# Designing a minibinder against a PadR family regulator

The target is a transcriptional regulator of the PadR family.

Target sequence: MNRNPQLPLTETVYYILLALIEPAHGYVIMSRVEAMSDGAVRLAPGTLYGALENLVKQRLIVRVESPDPRRKVYVITQEGYATLAQDAERMSHMVRIFEQTRGGAQHS

Starting minibinder sequence: MTLEEILIEMFDTYDPFQDAEDTNEQSERLVFLTNQFFESGSKDLYVAENIESFLKMFLARDVGDYEKDLKKLLKRIQKFIAEN

Predicted complex (target, then binder):
């Protein structure tokens, strides 16, 4: 069993990677994360930029060129997407086990 | 300026990866935007908390000639948050 050492992702990082499947700059990233999480994850600027810095260093996201040079646009990389997908599958497995354990024969 | 415009401009002002050549300009812009919030008369705590975060982020690095100005604004926004 070969687990990705970057897993599990924190909830913050999980939603940031989701938000960056499409290119976005900082304010848009924060707004997407809040919307996707139904308000459960509201990022402070320091938390957002700390996470972005770490994700760039890990090559899970990359900065891309923008027509407006003031706007720093990021997007998920192929490795970032693979990591995100692996964490999503990990959580899907956990949900399946929960349903099986509580008698999920009625879940349909 | 609307509160949303203030926030958008603060996000555009901060660049964790950029050379500090524009340190005074960035700090001056943050001072301006923070004062726009206070002049708005708003009691919006969400915006105030975001401003506090930006002030802390700037003060964690070289802010050029604006260290005293930014520290004063940080104390002011923290007092605002505590009172509202």
């Amino acid at each position: 069993m070969n687990r990705n050492p970057q897993l599990p992702l924190t909830e913050t990082v999980y939603y940031i990677l989701l938000a960056l499947i499409e290119p976005a700059h900082g304010y848009v990233i924060m707004s997407r994360v809040e919307a996707m999480s139904d308000g459960a994850v509201r990022l402070a600027p320091g938390t957002l930029y700390g996470a972005l810095e770490n994700l760039v260093k890990q090559r899970l996201i990359v900065r891309v060129e923008s027509p407006d040079p003031r706007r720093k646009v990021y997007v998920i990389t192929q490795e970032g997407y693979a990591t995100l997908a692996q964490d999503a599958e990990r959580m899907s497995h956990m949900v399946r086990i929960f349903e099986q354990t509580r008698g999920g024969a009625q879940h349909s | 300026m609307t509160l949303e415009e203030i926030l958008i401009e603060m996000f555009d002002t901060y660049d964790p990866f950029q050379d500090a050549e524009d340190t005074n300009e960035q700090s001056e812009r943050l001072v301006f935007l923070t004062n726009q919030f206070f002049e708005s008369g708003s009691k919006d705590l969400y915006v105030a908390e975001n401003i506090e975060s930006f002030l802390k982020m700037f003060l964690a690095r070289d802010v050029g000639d604006y260290e005293k100005d930014l520290k004063k604004l940080l104390k002011r926004i923290q007092k605002f948050i505590a009172e509202n």

Every structure and every change in binding described here comes from prediction, with nothing measured.

Design 1. Tyr46Thr and Asn50Asp, in the binder's third helix, are predicted to stabilize the complex. Thr46 only grazes the target's Arg42, where tyrosine had packed, while Asp50 stays against target Pro45 and adds a salt bridge to Arg42. That charge pair plausibly helps, though the two mutations cannot be separated. Both enter the baseline.

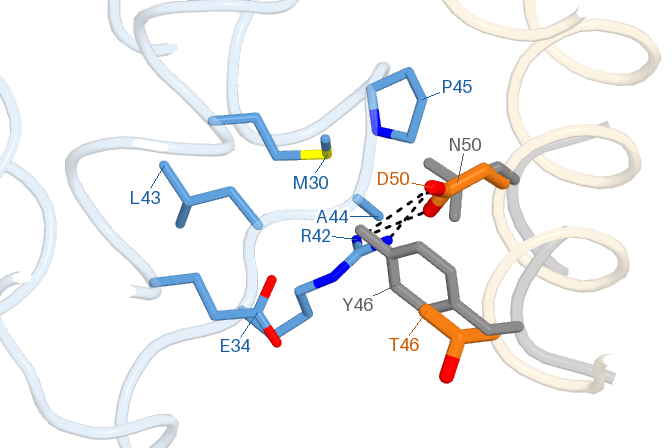
Asn50Asp and Tyr46Thr near target Arg42 and Pro45, with old side chains gray, new ones orange and target residues blue. These views use one predicted model apiece and draw its polar contacts as dashes; the text follows the consensus of the predictions, so the two can differ.

Design 2. Glu9Gln with Asp50Tyr scores below the baseline. Position 9, in the binder's first helix, loses its salt bridge to target Arg70. Tyr50 trades the Arg42 bridge for packing against target Met30, and binder Ser53 loses its hydrogen bond to the backbone of target Gly46. The added packing apparently cannot repay these losses.

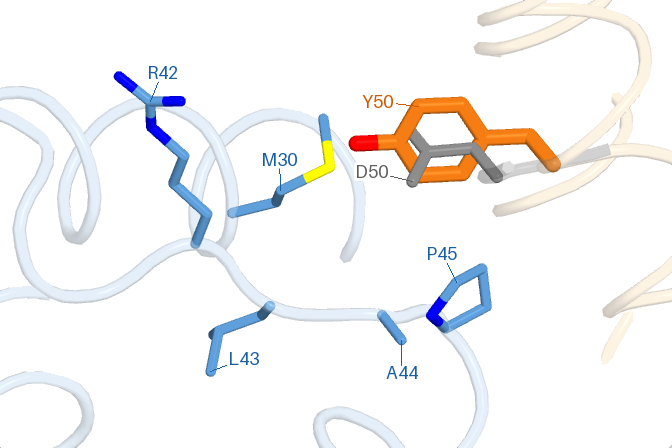
Asp50Tyr beside target Met30, Arg42 and Pro45.

Design 3. Asp15Ala and Ser53Pro come out behind in the prediction. Ala15 still rests against target Lys72, and Pro53 against target Pro45, but the serine's hydrogen bond to Gly46 is gone. Proline may also distort the third helix, where binder Met57 loses contact with target Tyr49.

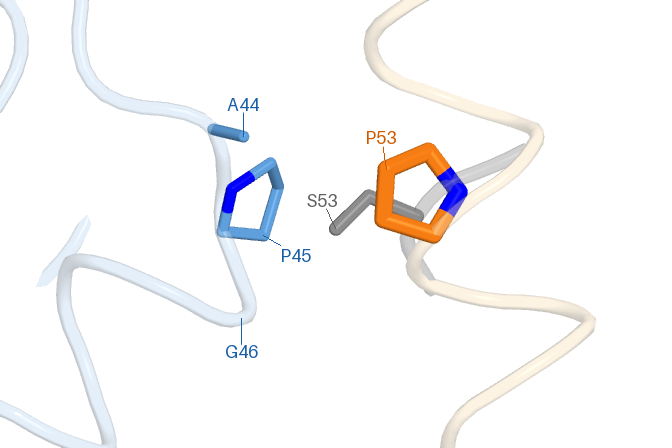
Ser53Pro beside target Ala44, Pro45 and Gly46.

Design 4. Glu4Arg, Glu9Asn and Ser53Thr bring a large predicted loss. In the baseline, Glu4 hydrogen-bonds to target Tyr27, Glu9 pairs with Arg70 and Ser53 bonds to Gly46. The variant cannot be placed reliably on the target, so which of these interactions survive is unknown.

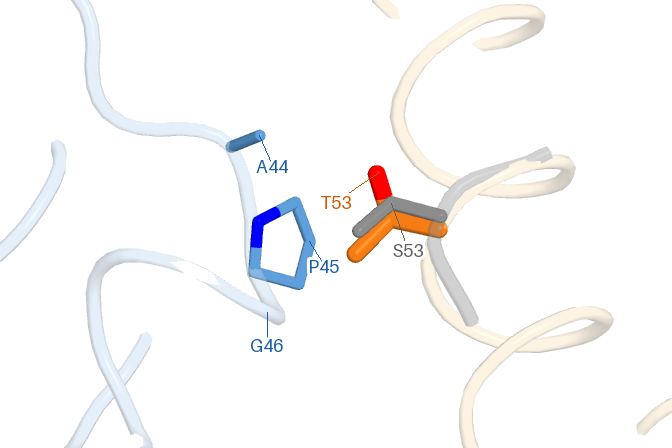
Ser53Thr laid onto the baseline's pose, near target Pro45 and Gly46.

Design 5. Lys43Ala leaves the prediction essentially unchanged. Neither side chain makes a lasting contact with the target from this binder loop, which probably explains the indifference. The baseline keeps its lysine.

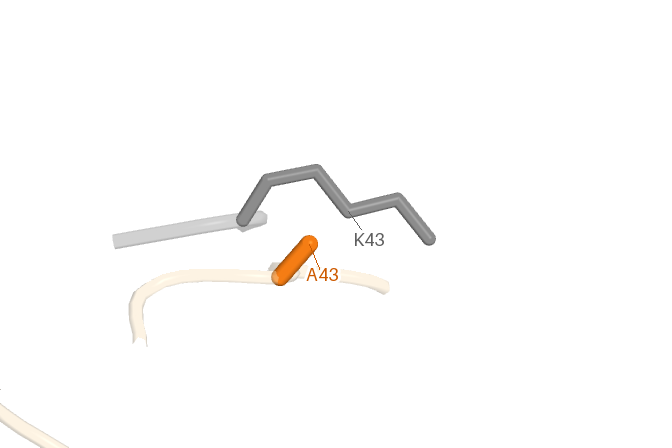
Lys43Ala, with no target residue close enough to draw.

Design 6. Glu4Phe plus Asp12Trp is predicted to destabilize the complex severely. Phe4 still lies against target Tyr27 but cannot supply glutamate's hydrogen bond. Trp12 packs against target Arg70 and Arg71, giving up aspartate's salt bridge to Arg71. Aromatic bulk seems a poor substitute for this pair of polar interactions.

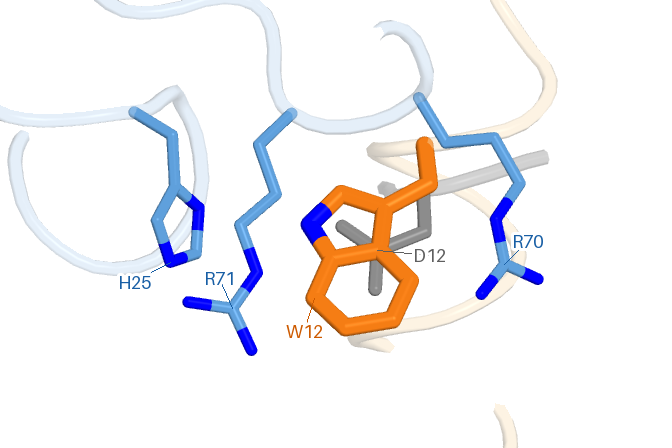
Asp12Trp beside target His25, Arg70 and Arg71.

Design 7. Thr46Asp scores about level with the baseline and is not kept. Aspartate turns a glancing contact with target Arg42 into packing and a salt bridge. Binder Asp50 already pairs with that arginine, so a second acid may have little to add.

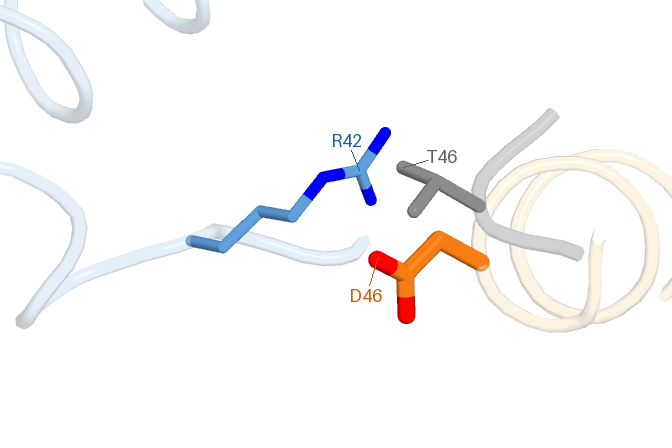
Thr46Asp beside target Arg42.

Design 8. With Glu4Arg, Phe11Glu and Phe17Val, the design falls far behind in the prediction, and no dependable binding arrangement emerges. Phe17 only brushed target Arg63, but Phe11 nestled among target Gly26, Tyr27, Met30, Pro45 and Tyr49. Putting a charge in that largely nonpolar patch is a likely cost, although the other mutations may contribute.

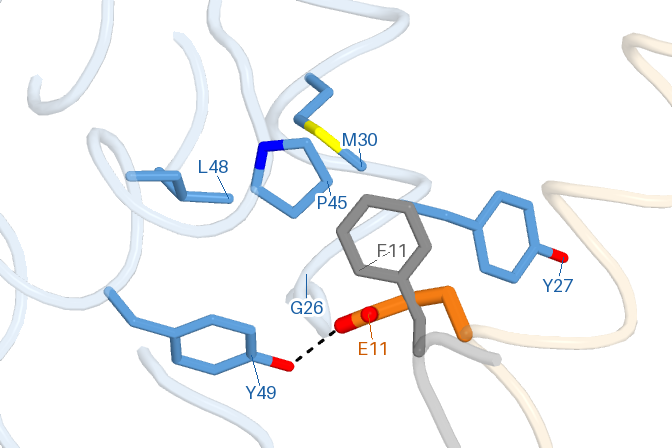
Phe11Glu among target Tyr27, Met30, Pro45 and Tyr49.

Design 9. Glu4Gly, Glu9Tyr and Ser53Ala score far below the baseline. They remove the groups that bonded to target Tyr27, Arg70 and Gly46, and glycine tends to loosen a helix. These costs may add up, but the modelled complex is too uncertain to show new contacts.

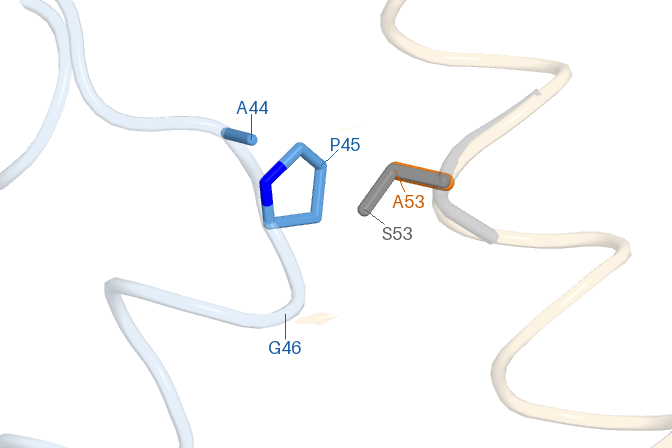
Ser53Ala laid onto the baseline's pose, near target Pro45 and Gly46.

Design 10. Pairing Glu4Lys with Phe54Met produces a large predicted loss. Glu4 had bonded to target Tyr27, and Phe54 had leaned on target Pro45. A flexible methionine may cover proline less well than an aromatic ring does, but without a trustworthy structure neither mutation can be singled out.

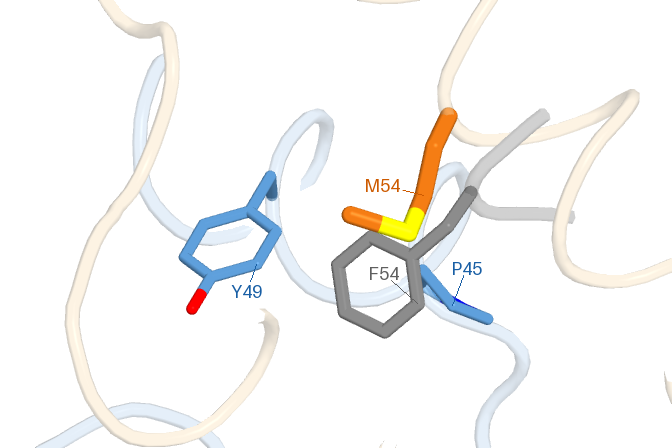
Phe54Met near target Pro45 and Tyr49.

Design 11. Glu4Lys, Thr46Glu and Lys68Asp are predicted to destabilize the complex. Lys4 keeps the packing against target Tyr27 without the hydrogen bond, while Glu46 gains a salt bridge to target Arg42. Position 68, in the binder's fourth helix, has no steady target contact either way. With one bond lost and another gained, the contacts offer no clear explanation.

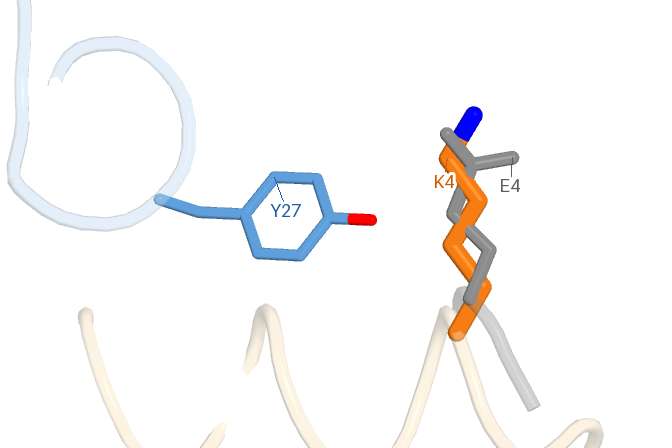
Glu4Lys beside target Tyr27.

Design 12. Met57Phe comes out behind in the prediction. Methionine spans target Pro45, Gly46 and Tyr49, whereas phenylalanine touches only the last two. Binder Tyr14 and Arg61 pick up polar contacts with target Glu53, but these do not make up the difference. The pliable methionine probably follows this surface better than a rigid ring.

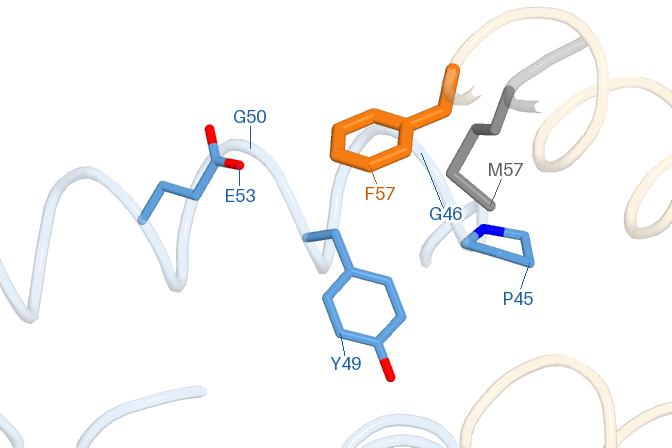
Met57Phe beside target Pro45, Gly46 and Tyr49.

Design 13. Asp15Glu delivers a large predicted gain and joins the baseline. Aspartate merely rested against target Lys72. Glutamate, one carbon longer, hydrogen-bonds to the backbones of target Gly26 and Lys72, and both bonds to and packs against Tyr49. Contacts shift along the first helix too: binder Pro16, Gln18 and Asp19 engage target Arg70, Lys72 and Arg63 respectively, while binder Glu4 and Leu7 stop packing against Tyr27 and Glu9 loses its salt bridge. Anchoring the carboxylate in a network of hydrogen bonds is the likely benefit.

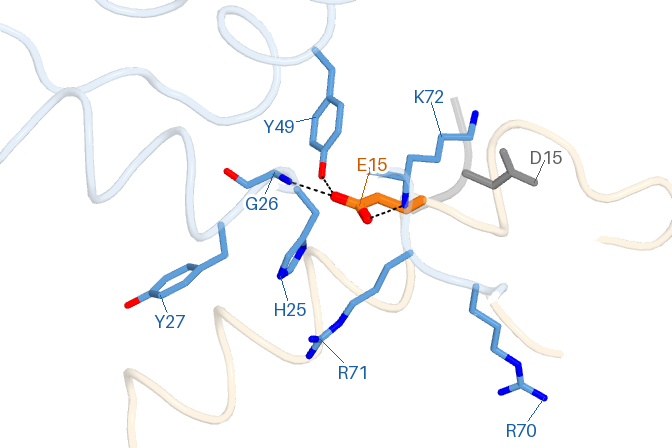
Asp15Glu among target Gly26, Tyr49 and Lys72.

Design 14. Asp19Lys scores below the new baseline. Aspartate formed salt bridges with target Arg63 and Lys72, whereas lysine hardly reaches Lys72. A positive side chain presumably suits this basic patch poorly, even though binder Glu9 regains its bridge to Arg70.

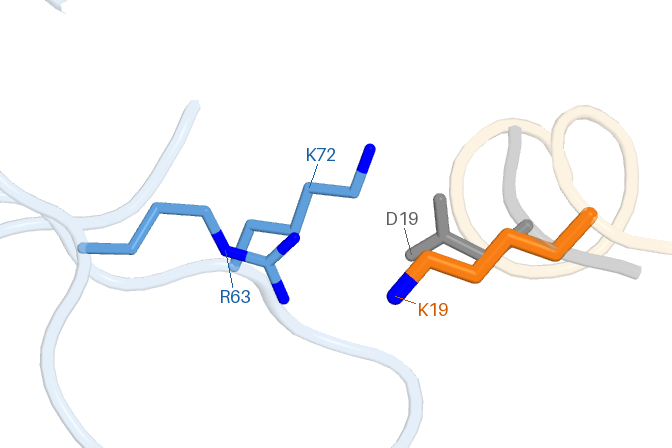
Asp19Lys beside target Arg63 and Lys72.

Design 15. Tyr14Asp is predicted to destabilize the complex greatly, leaving the binder's placement uncertain. The original ring, on the first helix, packed against target Tyr49. A short, charged aspartate offers no comparable surface, which suggests that the ring is an important support for the interface.

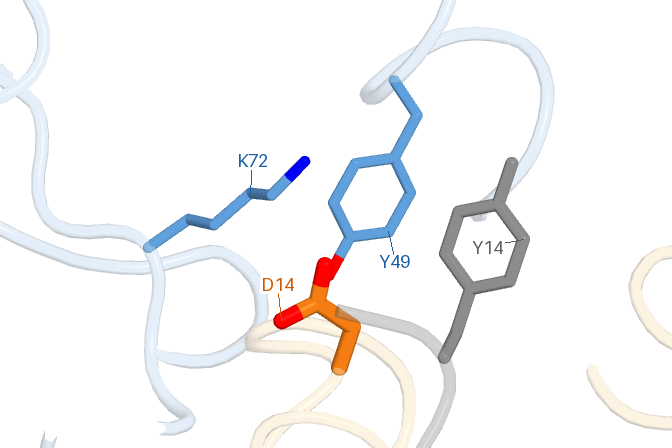
Tyr14Asp laid onto the baseline's pose, near target Tyr49 and Lys72.

Design 16. Glu15Asp and Thr46Glu come out far behind in the prediction. Asp15 pairs with target Arg63 but gives up the hydrogen bonds to Gly26, Tyr49 and Lys72, and the first helix largely returns to its earlier contacts. Glu46 bridges to target Arg42 but also sits near the like charge of target Glu34. The lost hydrogen bonds probably matter most, given design 13, though repulsion may contribute.

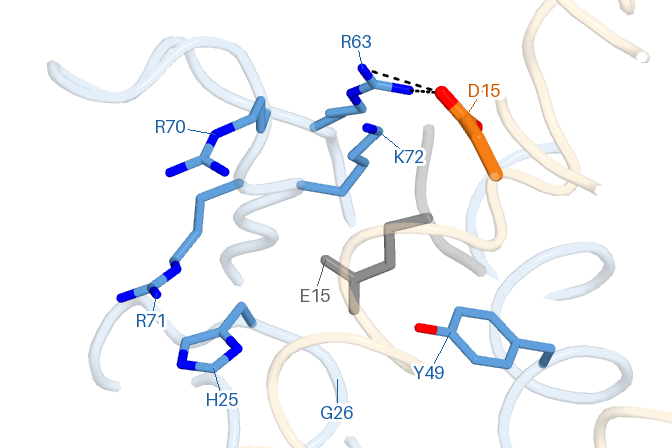
Glu15Asp among target Gly26, Tyr49, Arg63 and Lys72.

Design 17. Asp19Glu makes no appreciable difference to the prediction and is not carried forward. Glutamate preserves the salt bridges to target Arg63 and Lys72 and adds some packing against the lysine. Together with design 14, this suggests that charge matters more than length here.

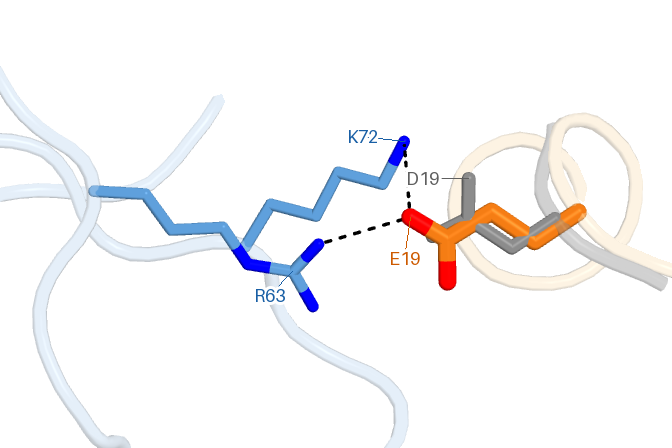
Asp19Glu beside target Arg63 and Lys72.

Design 18. Glu4Lys, Glu15Asp and Pro16Val score above the baseline, and all three are kept. Lys4 exchanges a hydrogen bond to target Tyr27 for packing, and binder Leu7 returns to that ring. This time Asp15 holds the hydrogen bonds to target Tyr49 and the Lys72 backbone, losing the one to Gly26, and packs against Arg71 and Lys72. Val16 touches target Arg70, as proline did. Removing proline may let the helix settle so that the shorter acid reaches its partners. That would fit the earlier losses of designs carrying Glu4Lys or Glu15Asp, but Pro16Val is not tested alone.

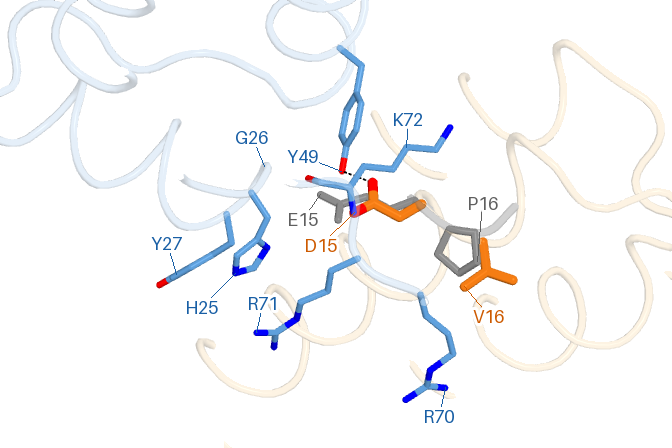
Glu15Asp and Pro16Val near target Tyr49, Arg70, Arg71 and Lys72.

Design 19. Phe11Ile with Thr46Trp gives a large predicted loss and no reliable docked structure. Isoleucine may fail to fill the space that phenylalanine occupied among target Tyr27, Met30, Pro45 and Tyr49, and tryptophan may crowd target Arg42, where threonine had packed. Either mutation, or both, could be responsible.

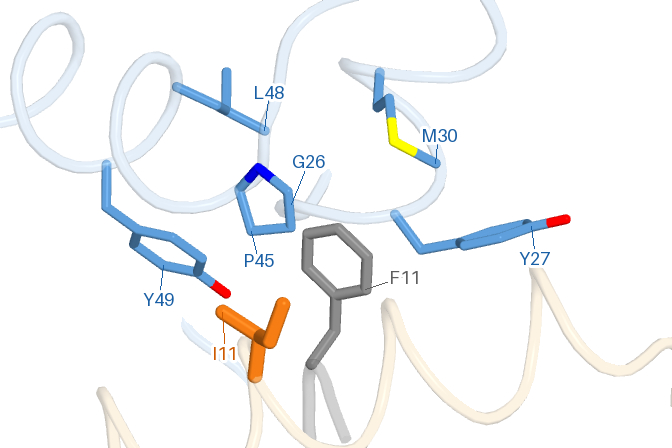
Phe11Ile laid onto the baseline's pose, among target Tyr27, Met30 and Tyr49.

The best overall is design 18, which comes out far ahead of the starting binder in the prediction and has a confidently modelled interface. It carries Glu4Lys, Pro16Val, Tyr46Thr and Asn50Asp, with position 15 back at its original aspartate.

Final sequence: MTLKEILIEMFDTYDVFQDAEDTNEQSERLVFLTNQFFESGSKDLTVAEDIESFLKMFLARDVGDYEKDLKKLLKRIQKFIAEN

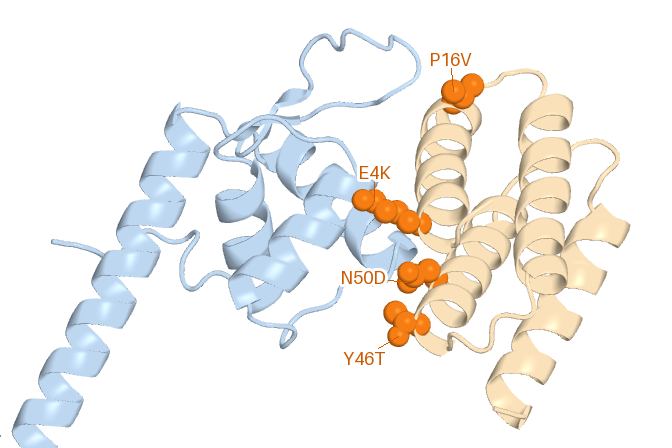
The final complex, with the target pale blue, the binder pale orange and side chains that differ from the start as orange spheres.

Against this target, the predictions favor a nonpolar center flanked by acids. In the center, the binder's aromatic Phe11 covers the patch around target Tyr27, Met30 and Tyr49, and its Tyr14 leans on Tyr49. Binder Leu7 and Ile8 meet Tyr27, while Phe54 and the flexible Met57 lie against target Pro45. Single mutations support the choices at 14 and 57, whereas the evidence for 11 and 54 comes from combinations.

Around that center, the favored binder has an acid at 15 that hydrogen-bonds to target Tyr49 and the nearby backbone: glutamate when proline follows, or aspartate in the company of Val16 and Lys4. Acids at binder positions 12, 19 and 50 pair with target Arg71, the Arg63 and Lys72 patch, and Arg42 respectively, and a small serine at 53 bonds to the target's Gly46 backbone.

The predictions argue against a positive charge at 19, a rigid ring at 57, removing the central aromatics, and trading salt bridges for bulk. A second acid facing target Arg42 brings no predicted gain.